# A minibinder on the surface of PqiC

The surface this minibinder covers is built mostly from loops, where hydrophobic side chains lie among polar groups, with a helix alongside. It belongs to the membrane integrity-associated transporter subunit PqiC of Verticiella sediminum. All structures and changes in binding described here are computed, and none is measured.

Target sequence: MRSPTMPRRCALPALAASLLAAACSSTPPPAYHTLLDDASLPAQPPAAYALEVAPVSIPSQADQPQVMLRGADGQIRPLYGERWSAPLGDEIQSALGERLTQRLGAPNVTQIGAGGMPVWRVQVDVQRFDLPLDAPVALDLTWRIRELPAQPALLCASRLRVAPQGSDVAAAVAAQRRAIGQAADLIAASIAAGGAAPTGAAAQDTHTQCSSSPAQERQGMRGS

Starting binder, 83 residues: SKSSDLFLVMHGNDVVDIFKTKEEAEKVKKKLLGMLDSAKTFEEFKEKSKSFNAARNLTRILKRQGGKLSSEELSIWKFPRKR

The two are predicted to dock like this:
């Protein structure tokens, strides 16, 4: 009662395990996405002021290393093969800063402080950052600008919707990049106007509503 | 009258450091270029940057942008100030 055939069957599992390990090692790396613009822009002369972009707050459900997709059923699903190049709040902060400095010719002092330059500070709070499947991306944010140290602030709320030019994740990310660019353009127009609320088609198309004082917030509370 | 111009070492549109003379800004820019050229990865640059304030500032800028190294983004801006 001998089992002389067992040794050869043991070799087959080792070969199969090696093939499975090789297949697993060939899995493609995740795709990394940025909200920063690809374009290299020429340097501009410094403006009479610098820009500081405060850390951007974002919804906690969007604050993940993975790109978060909103499905047609309204569920939020992580895309484990699709990742942000940096934390999403940092991506948005950097994208806003890049676009604002481009539009205004103003240096960004966020990382080092003003160094005695006059500064416009920009605060952005994101309430909605959606990448829906086969629908316009949604970016809802409030933004506050102020020329430091003690000038009155402008507070605005904007709602941006941008249709992707394609059905893949890269197209939805590009649409959010454009939405952030539109938000930055509103903010830049307001800074260039000395802190006045943005007007015209851009303000209307983004549903932008502004207040220069807390008194308007109290009026809104009671439905005045 | 005494010059109050500032000279900004820039990475893209981000200020890395601020100097009162162009000569200081050029020295720092040249040092940052050398450090960027010698680093193969962000982690190598980060390690080298610990001993040099402008490089620590640049490390923070690069980290927020996903850790990509680019020496082409370094420049000097003149920022005129009034007395």
């Amino acid at each position: 009662m001998r089992s002389p055939t067992m040794p050869r069957r043991c070799a087959l599992p080792a070969l199969a395990a090696s093939l499975l390990a090789a297949a697993c090692s060939s899995t493609p790396p995740p795709a990394y996405h940025t909200l920063l613009d690809d374009a290299s822009l020429p340097a501009q002369p410094p403006a009479a002021y610098a820009l500081e972009v405060a850390p951007v707050s974002i919804p906690s459900q969007a604050d993940q290393p993975q790109v978060m997709l909103r499905g047609a059923d309204g569920q939020i699903r992580p895309l484990y093969g699709e990742r942000w190049s940096a934390p999403l709040g940092d991506e948005i902060q950097s994208a806003l800063g890049e676009r604002l400095t481009q539009r205004l010719g103003a240096p960004n002092v966020t990382q080092i402080g003003a160094g005695g330059m006059p500064v416009w500070r920009v605060q952005v709070d994101v309430q909605r950052f959606d990448l829906p499947l086969d629908a316009p991306v949604a970016l809802d944010l409030t933004w506050r600008i102020r020329e430091l140290p003690a000038q009155p602030a402008l507070l605005c709320a904007s709602r941006l919707r941008v249709a992707p030019q394609g059905s893949d994740v890269a197209a939805a990310v590009a649409a959010q990049r454009r939405a952030i660019g539109q938000a930055a353009d509103l903010i830049a127009a307001s800074i260039a106007a000395g802190g006045a609320a943005p007007t015209g088609a851009a303000a209307q198309d983004t549903h932008t509503q502004c207040s220069s004082s807390p008194a308007q917030e109290r009026q809104g509370m009671r439905g005045s | 009258s005494k010059s109050s111009d500032l000279f900004l070492v820039m990475h893209g549109n981000d200020v890395v450091d601020i100097f009162k003379t162009k000569e200081e800004a050029e020295k720092v820019k040249k040092k940052l270029l050398g450090m960027l050229d010698s680093a193969k990865t962000f982690e190598e640059f980060k390690e080298k940057s610990k001993s040099f304030n402008a490089a620590r500032n640049l490390t923070r800028i690069l980290k927020r942008q996903g850790g990509k190294l680019s020496s082409e983004e370094l420049s000097i801006w003149k920022f005129p100030r009034k007395r």

The binder's three strands meet the target's Pro107, Asn108, Ile112 and Met117, while its third helix runs past the target's Gln111, Ser94 and Leu36. Each mutant is compared with the baseline, the best design so far. Swapped residues always belong to the binder, and the residues they touch to the target.

## The first and second strands

The first mutant has tyrosine in place of Leu8, methionine in place of Val15 and leucine in place of Asp17. Leu8 rests against Pro107 and Met117, and Asp17 grazes Ile112. Val15 nestles among Pro107, Asn108, Val109 and Ile112, and pairs its backbone with that of Asn108. The swaps greatly weaken predicted affinity. No reliable complex emerges, perhaps because larger side chains crowd the interface.

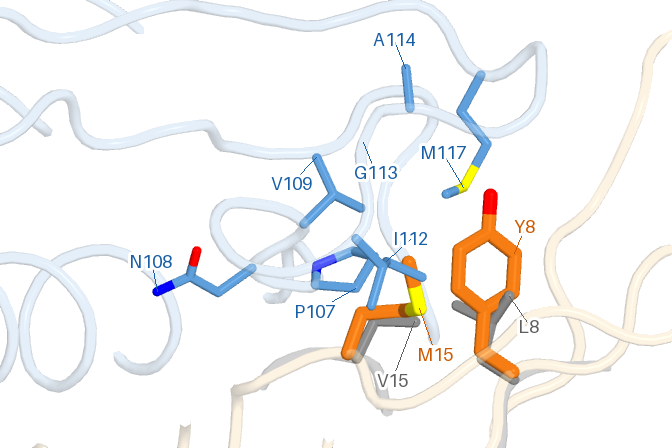
Tyr8 and Met15 overlaid on the baseline near the target's Pro107, Ile112 and Met117, with old side chains gray, new ones orange and target residues blue. Dashes in these pictures mark polar contacts in a single prediction; only those that persist from model to model count as bonds in the text.

Next comes tryptophan in place of Phe7, a first-strand residue with no lasting target contact. The calculations indicate that this is roughly neutral toward complex formation. Trp7 also stays clear of the target, which probably explains the tolerance. Elsewhere, the binder's Arg64 trades Ser94 for Asp90 and Gln93, but the baseline stands.

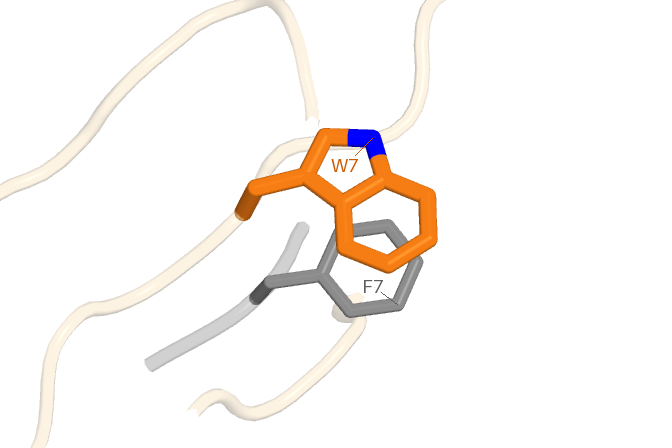
Tryptophan in place of Phe7, with no target residue near enough to draw.

Another mutant carries tryptophan in place of Leu8, isoleucine in place of Val15 and leucine in place of Arg64. The first two positions flank Pro107, while Arg64, on the third helix, hydrogen-bonds to Ser94 and leans on Gln111. Predicted binding goes down sharply, and the binder's placement becomes uncertain. Crowding is again plausible, though no swap can be singled out.

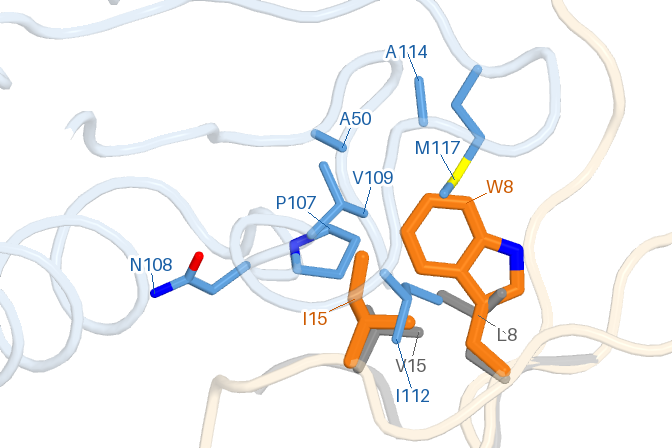
Trp8 and Ile15 overlaid on the baseline near the target's Pro107, Val109 and Met117.

Tryptophan in place of Met10 alters a first-strand residue that lies against Pro107. Following this swap, the binder is expected to bind far more weakly. The model finds no convincing arrangement, suggesting that a rigid indole cannot fit where flexible methionine does.

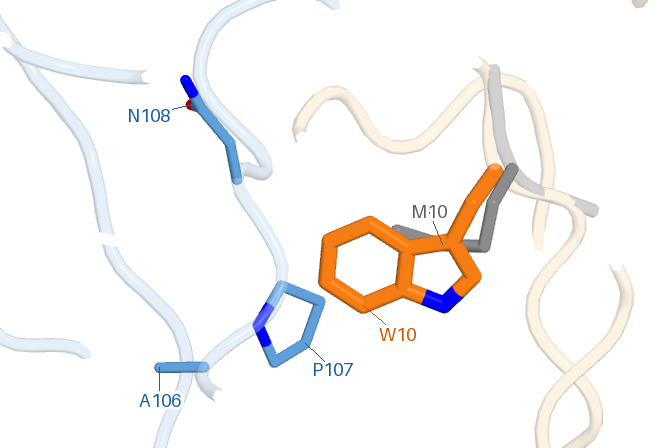
Trp10 overlaid on the baseline beside the target's Ala106, Pro107 and Asn108.

## The third helix and the sheet

Lysine in place of Arg60 and leucine in place of Gln65 change the helix, alongside alanine in place of Ser71 in a loop. Arg60 brushes Gln111, Gln65 contacts Leu36, and Ser71 has no steady partner. The model expects binding to rise, and all three swaps enter the baseline. The contacts remain much the same. Leucine may be a better hydrophobic neighbor for Leu36, but its contribution is not isolated.

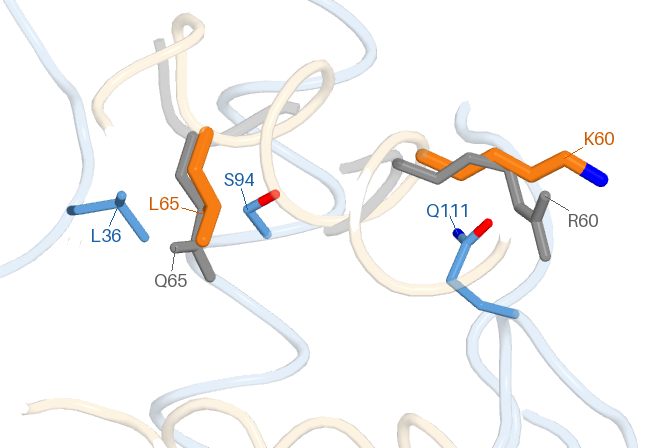
Lys60 and Leu65 with the target's Leu36, Ser94 and Gln111.

The next mutant has leucine in place of Lys60, serine in place of Arg64 and glutamine in place of Phe79. Lys60 skims Gln111, Arg64 bonds to Ser94, and Phe79, on the third strand, sits among Ala48, Tyr49, Pro107 and Met117. Predicted affinity weakens greatly, leaving no trustworthy complex. A polar amide in this largely hydrophobic patch is a plausible cause.

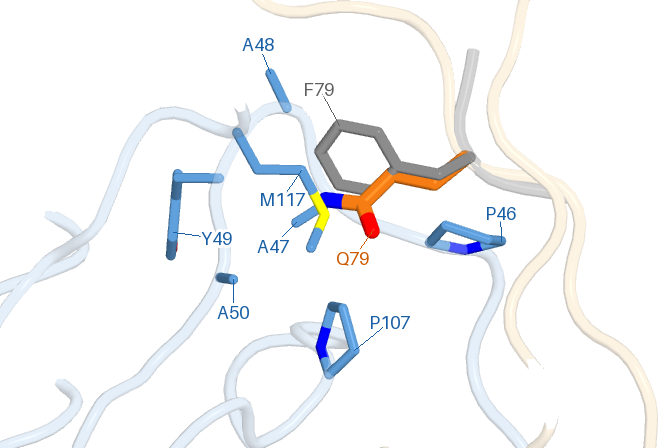
Gln79 overlaid on the baseline among the target's Ala48, Tyr49, Pro107 and Met117.

Phenylalanine in place of Leu6 accompanies valine in place of both Ile18 and Pro80. Leu6 touches Met117, second-strand Ile18 touches Ile112 and Met117, and loop residue Pro80 has no regular contact. The calculations indicate that this combination disfavors the complex. Phe6 keeps Met117 and Val80 grazes Ala48, but Val18 hardly reaches either partner, so the shorter side chain may leave a gap.

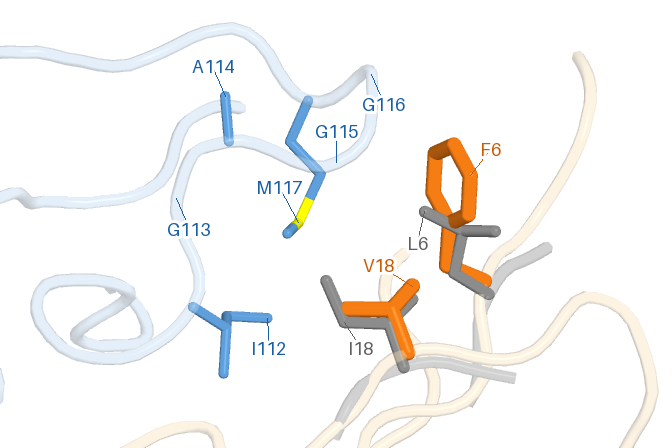
Phe6 and Val18 beside the target's loop from Ile112 to Met117.

Phenylalanine in place of Met10, tyrosine in place of Lys78 and leucine in place of Phe79 all alter the sheet. Met10 and Phe79 share Pro107, while Lys78 makes no stable contact. Computed binding drops steeply, with no dependable placement. Both Pro107 contacts stay hydrophobic in character, so their shape may matter too.

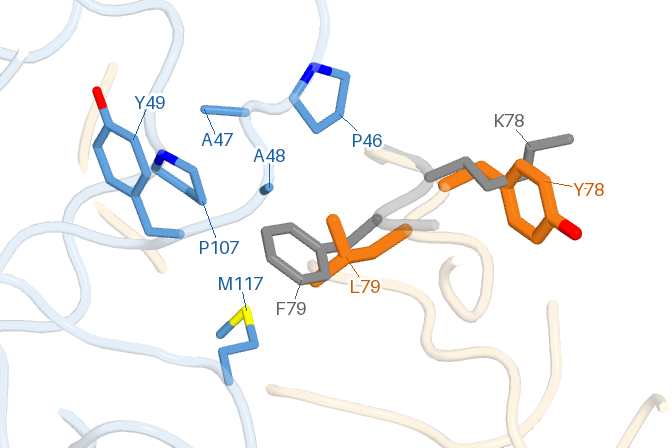
Tyr78 and Leu79 overlaid on the baseline near the target's Ala48, Tyr49 and Pro107.

## Around the target's Pro107 and Asn108

Tyrosine in place of Asp14, leucine in place of Val15 and glutamine in place of Lys60 come next. Asp14 hydrogen-bonds to Asn108, Val15 occupies the adjoining hydrophobic site, and Lys60 lies just within reach of Gln111. With these swaps, the binder is predicted to bind more weakly. Tyr14 merely rests on Asn108, and Gln60 still only skims Gln111. Leu15 keeps the backbone pairing but loses its packing against Pro107 and Asn108, while the binder's Ile18 loses Ile112. A lost hydrogen bond and a looser fit could both contribute.

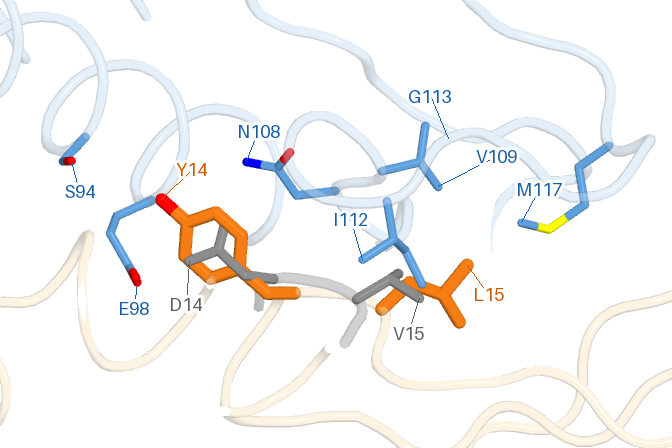
Tyr14 and Leu15 with the target's Glu98, Asn108, Val109 and Ile112.

Valine in place of Ile61, lysine in place of Arg64 and alanine in place of Phe79 shorten three side chains. These contact Gln111, Ser94 and the patch around Tyr49, respectively. The model expects binding to fall substantially. Val61 retains Gln111, but Lys64 loses the hydrogen bond and Ala79 keeps only Met117. The binder's Leu6 and Ile18 also lose Met117, suggesting that the ring helps seat the whole sheet.

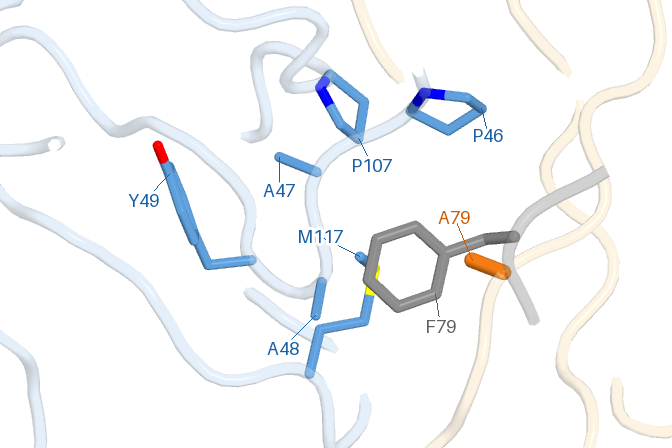
Alanine in place of Phe79, with the target's Ala48, Tyr49, Pro107 and Met117.

A further mutant has alanine in place of Val28, arginine in place of Asn57 and leucine in place of Phe79. Val28, in the first helix, has no steady target contact, Asn57 meets Ile112 from the third helix, and Phe79 covers its hydrophobic patch. Predicted affinity is much weaker, and the binding geometry is unresolved. The missing ring is a recurring suspect, although a long, charged arginine beside Ile112 could also interfere.

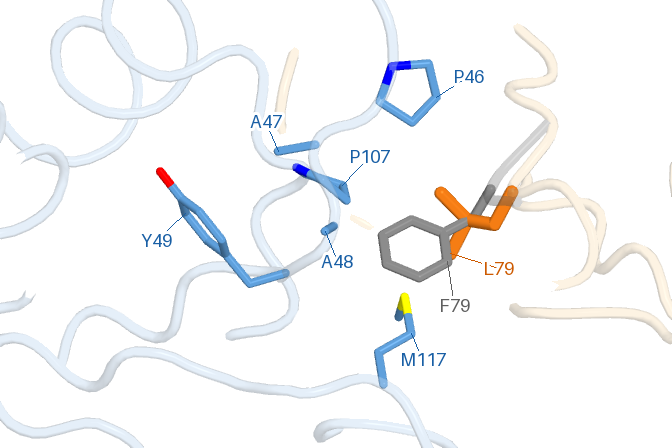
Leu79 overlaid on the baseline near the target's Tyr49, Pro107 and Met117.

Tyrosine in place of Asn13 joins asparagine in place of Arg64 and phenylalanine in place of Leu65. Loop residue Asn13 hydrogen-bonds to Thr101 and pairs backbones with Asn108, Arg64 bonds to Ser94, and Leu65 touches Leu36. The calculations find these swaps about neutral, so the baseline stays. Tyr13 preserves the backbone pairing and lies against Thr101 and Gln102, Asn64 only brushes the target, and Phe65 keeps Leu36. New packing may offset the lost hydrogen bonds.

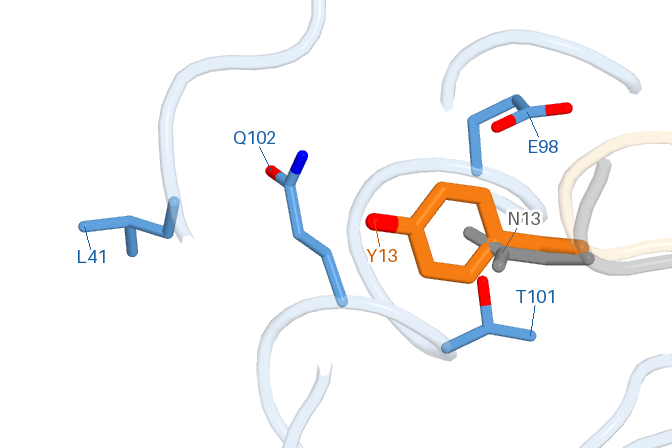
Tyrosine in place of Asn13, with the target's Glu98, Thr101 and Gln102.

Phenylalanine in place of His11 and leucine in place of Met35 come with asparagine in place of Asp14. Of the three, only Asp14 has a steady partner, Asn108. Predicted binding goes up, and this mutant becomes the baseline. Asn14 hydrogen-bonds to both Asn108 and Glu98, while the binder's Leu65 gains Glu98 and its Arg64 loses the Ser94 bond. An amide can donate a hydrogen bond to a glutamate that aspartate would repel. This is the likeliest explanation, though Phe11 and Leu35, still without target contacts, could act through the fold.

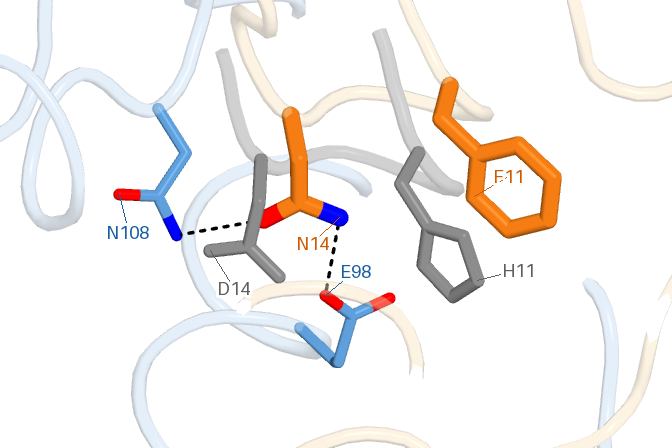
Phe11 and Asn14 with the target's Glu98 and Asn108.

## From the target's Ile112 to its helix

Tryptophan in place of Val15 changes only the residue set among Pro107, Asn108, Val109 and Ile112. Following this swap, the binder is expected to bind far more weakly, and it finds no credible position. Like the earlier enlargements here, this suggests a site with little spare room.

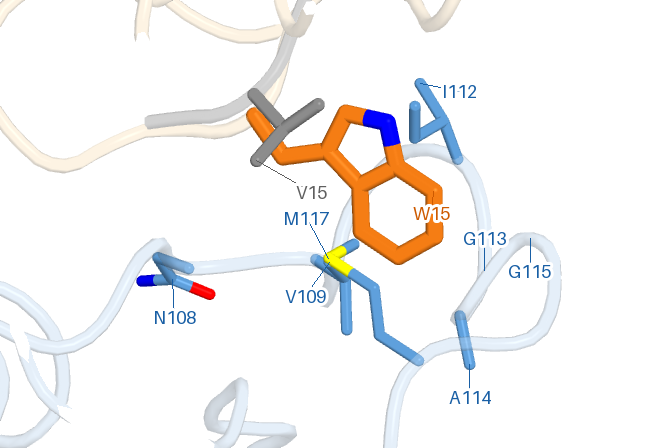
Trp15 overlaid on the baseline beside the target's Asn108, Val109 and Ile112.

Serine in place of Asn57 shortens the third helix's contact with Ile112. The model expects binding to fall. Ser57 scarcely reaches Ile112, and the binder's Arg81 loses a hydrogen bond to the Gly116 backbone. Even a polar side chain apparently supplies useful packing here.

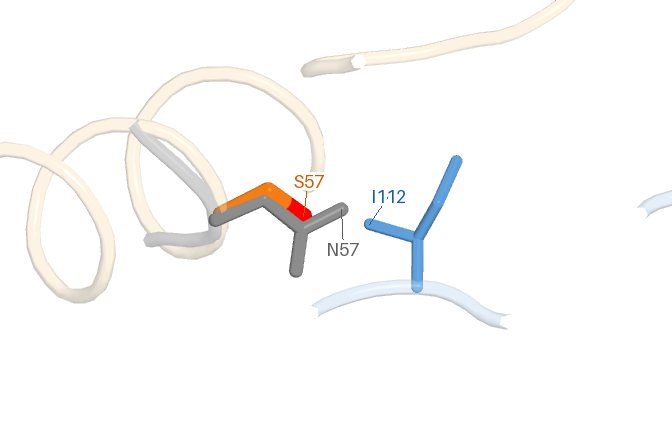
Serine in place of Asn57, beside the target's Ile112.

Histidine in place of Leu8, valine in place of Leu65 and tyrosine in place of Phe79 are combined. Leu8 and Phe79 both touch Pro107 and Met117, while Leu65 contacts Leu36 and Glu98. Predicted affinity weakens greatly, with no well-defined complex. Added polar groups may suit the hydrophobic center poorly, though Val65 could share the blame.

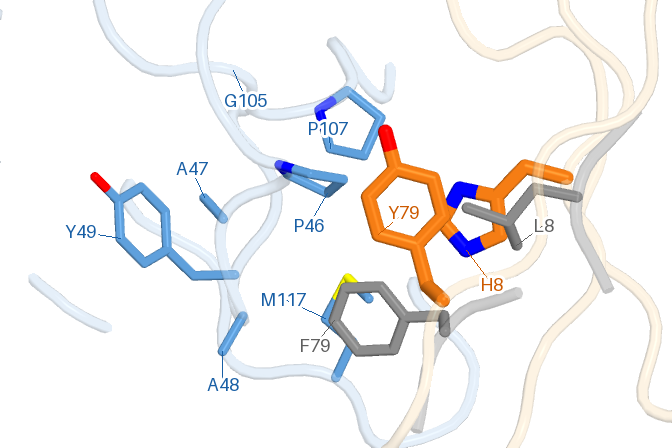
His8 and Tyr79 near the target's Tyr49, Pro107 and Met117.

Serine in place of Arg64 now appears alone, where arginine only grazes Leu36, Ser94 and Gln111. The calculations indicate that it favors complex formation, and it is kept. Ser64 makes a backbone hydrogen bond to Ser94, perhaps because removing a long, little-used side chain permits a closer approach. The earlier loss with Ser64 therefore probably came from its companion swaps, although that baseline differed.

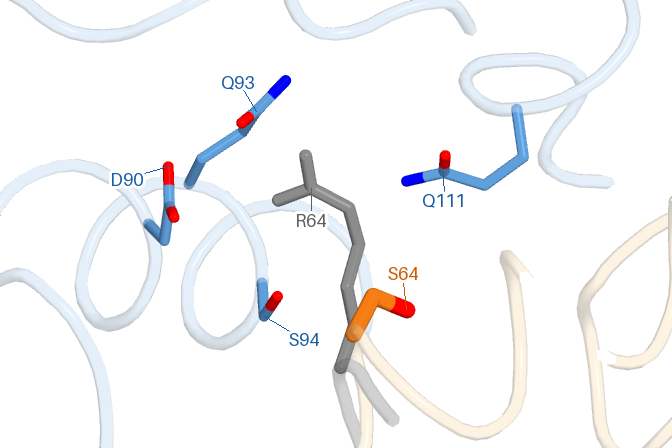
Serine in place of Arg64, with the target's Asp90, Gln93, Ser94 and Gln111.

## The interface as a whole

This last mutant is the best overall. It carries Phe11, Asn14, Leu35, Lys60, Ser64, Leu65 and Ala71, and is predicted to bind far better than the starting design, through a confidently modelled interface.

Final binder: SKSSDLFLVMFGNNVVDIFKTKEEAEKVKKKLLGLLDSAKTFEEFKEKSKSFNAARNLTKILKSLGGKLSAEELSIWKFPRKR

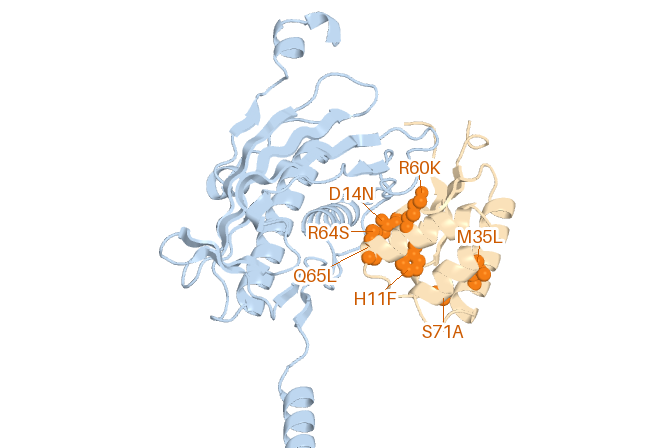
The final complex, with the target pale blue, the binder pale orange and side chains that differ from the start as orange spheres.

The predictions favor a closely fitted hydrophobic center, with the binder's Leu8, Met10, Val15, Ile18, Trp77 and Phe79 covering the target's Pro107, Ile112 and Met117, and its residues 13 and 15 pairing backbones with Asn108. They disfavor tryptophan at binder positions 10 and 15, and serine in place of Asn57. Every mutant that replaces Leu8 or Phe79 also fares much worse, though always alongside other swaps.

At the rim, the predictions favor a small serine at binder position 64 and, less certainly, a neutral amide at 14 facing the target's Glu98 and a leucine at 65. On this evidence, a design should preserve the size and shape of the central side chains, keep polar groups out of that patch, and seek its gains along the edge.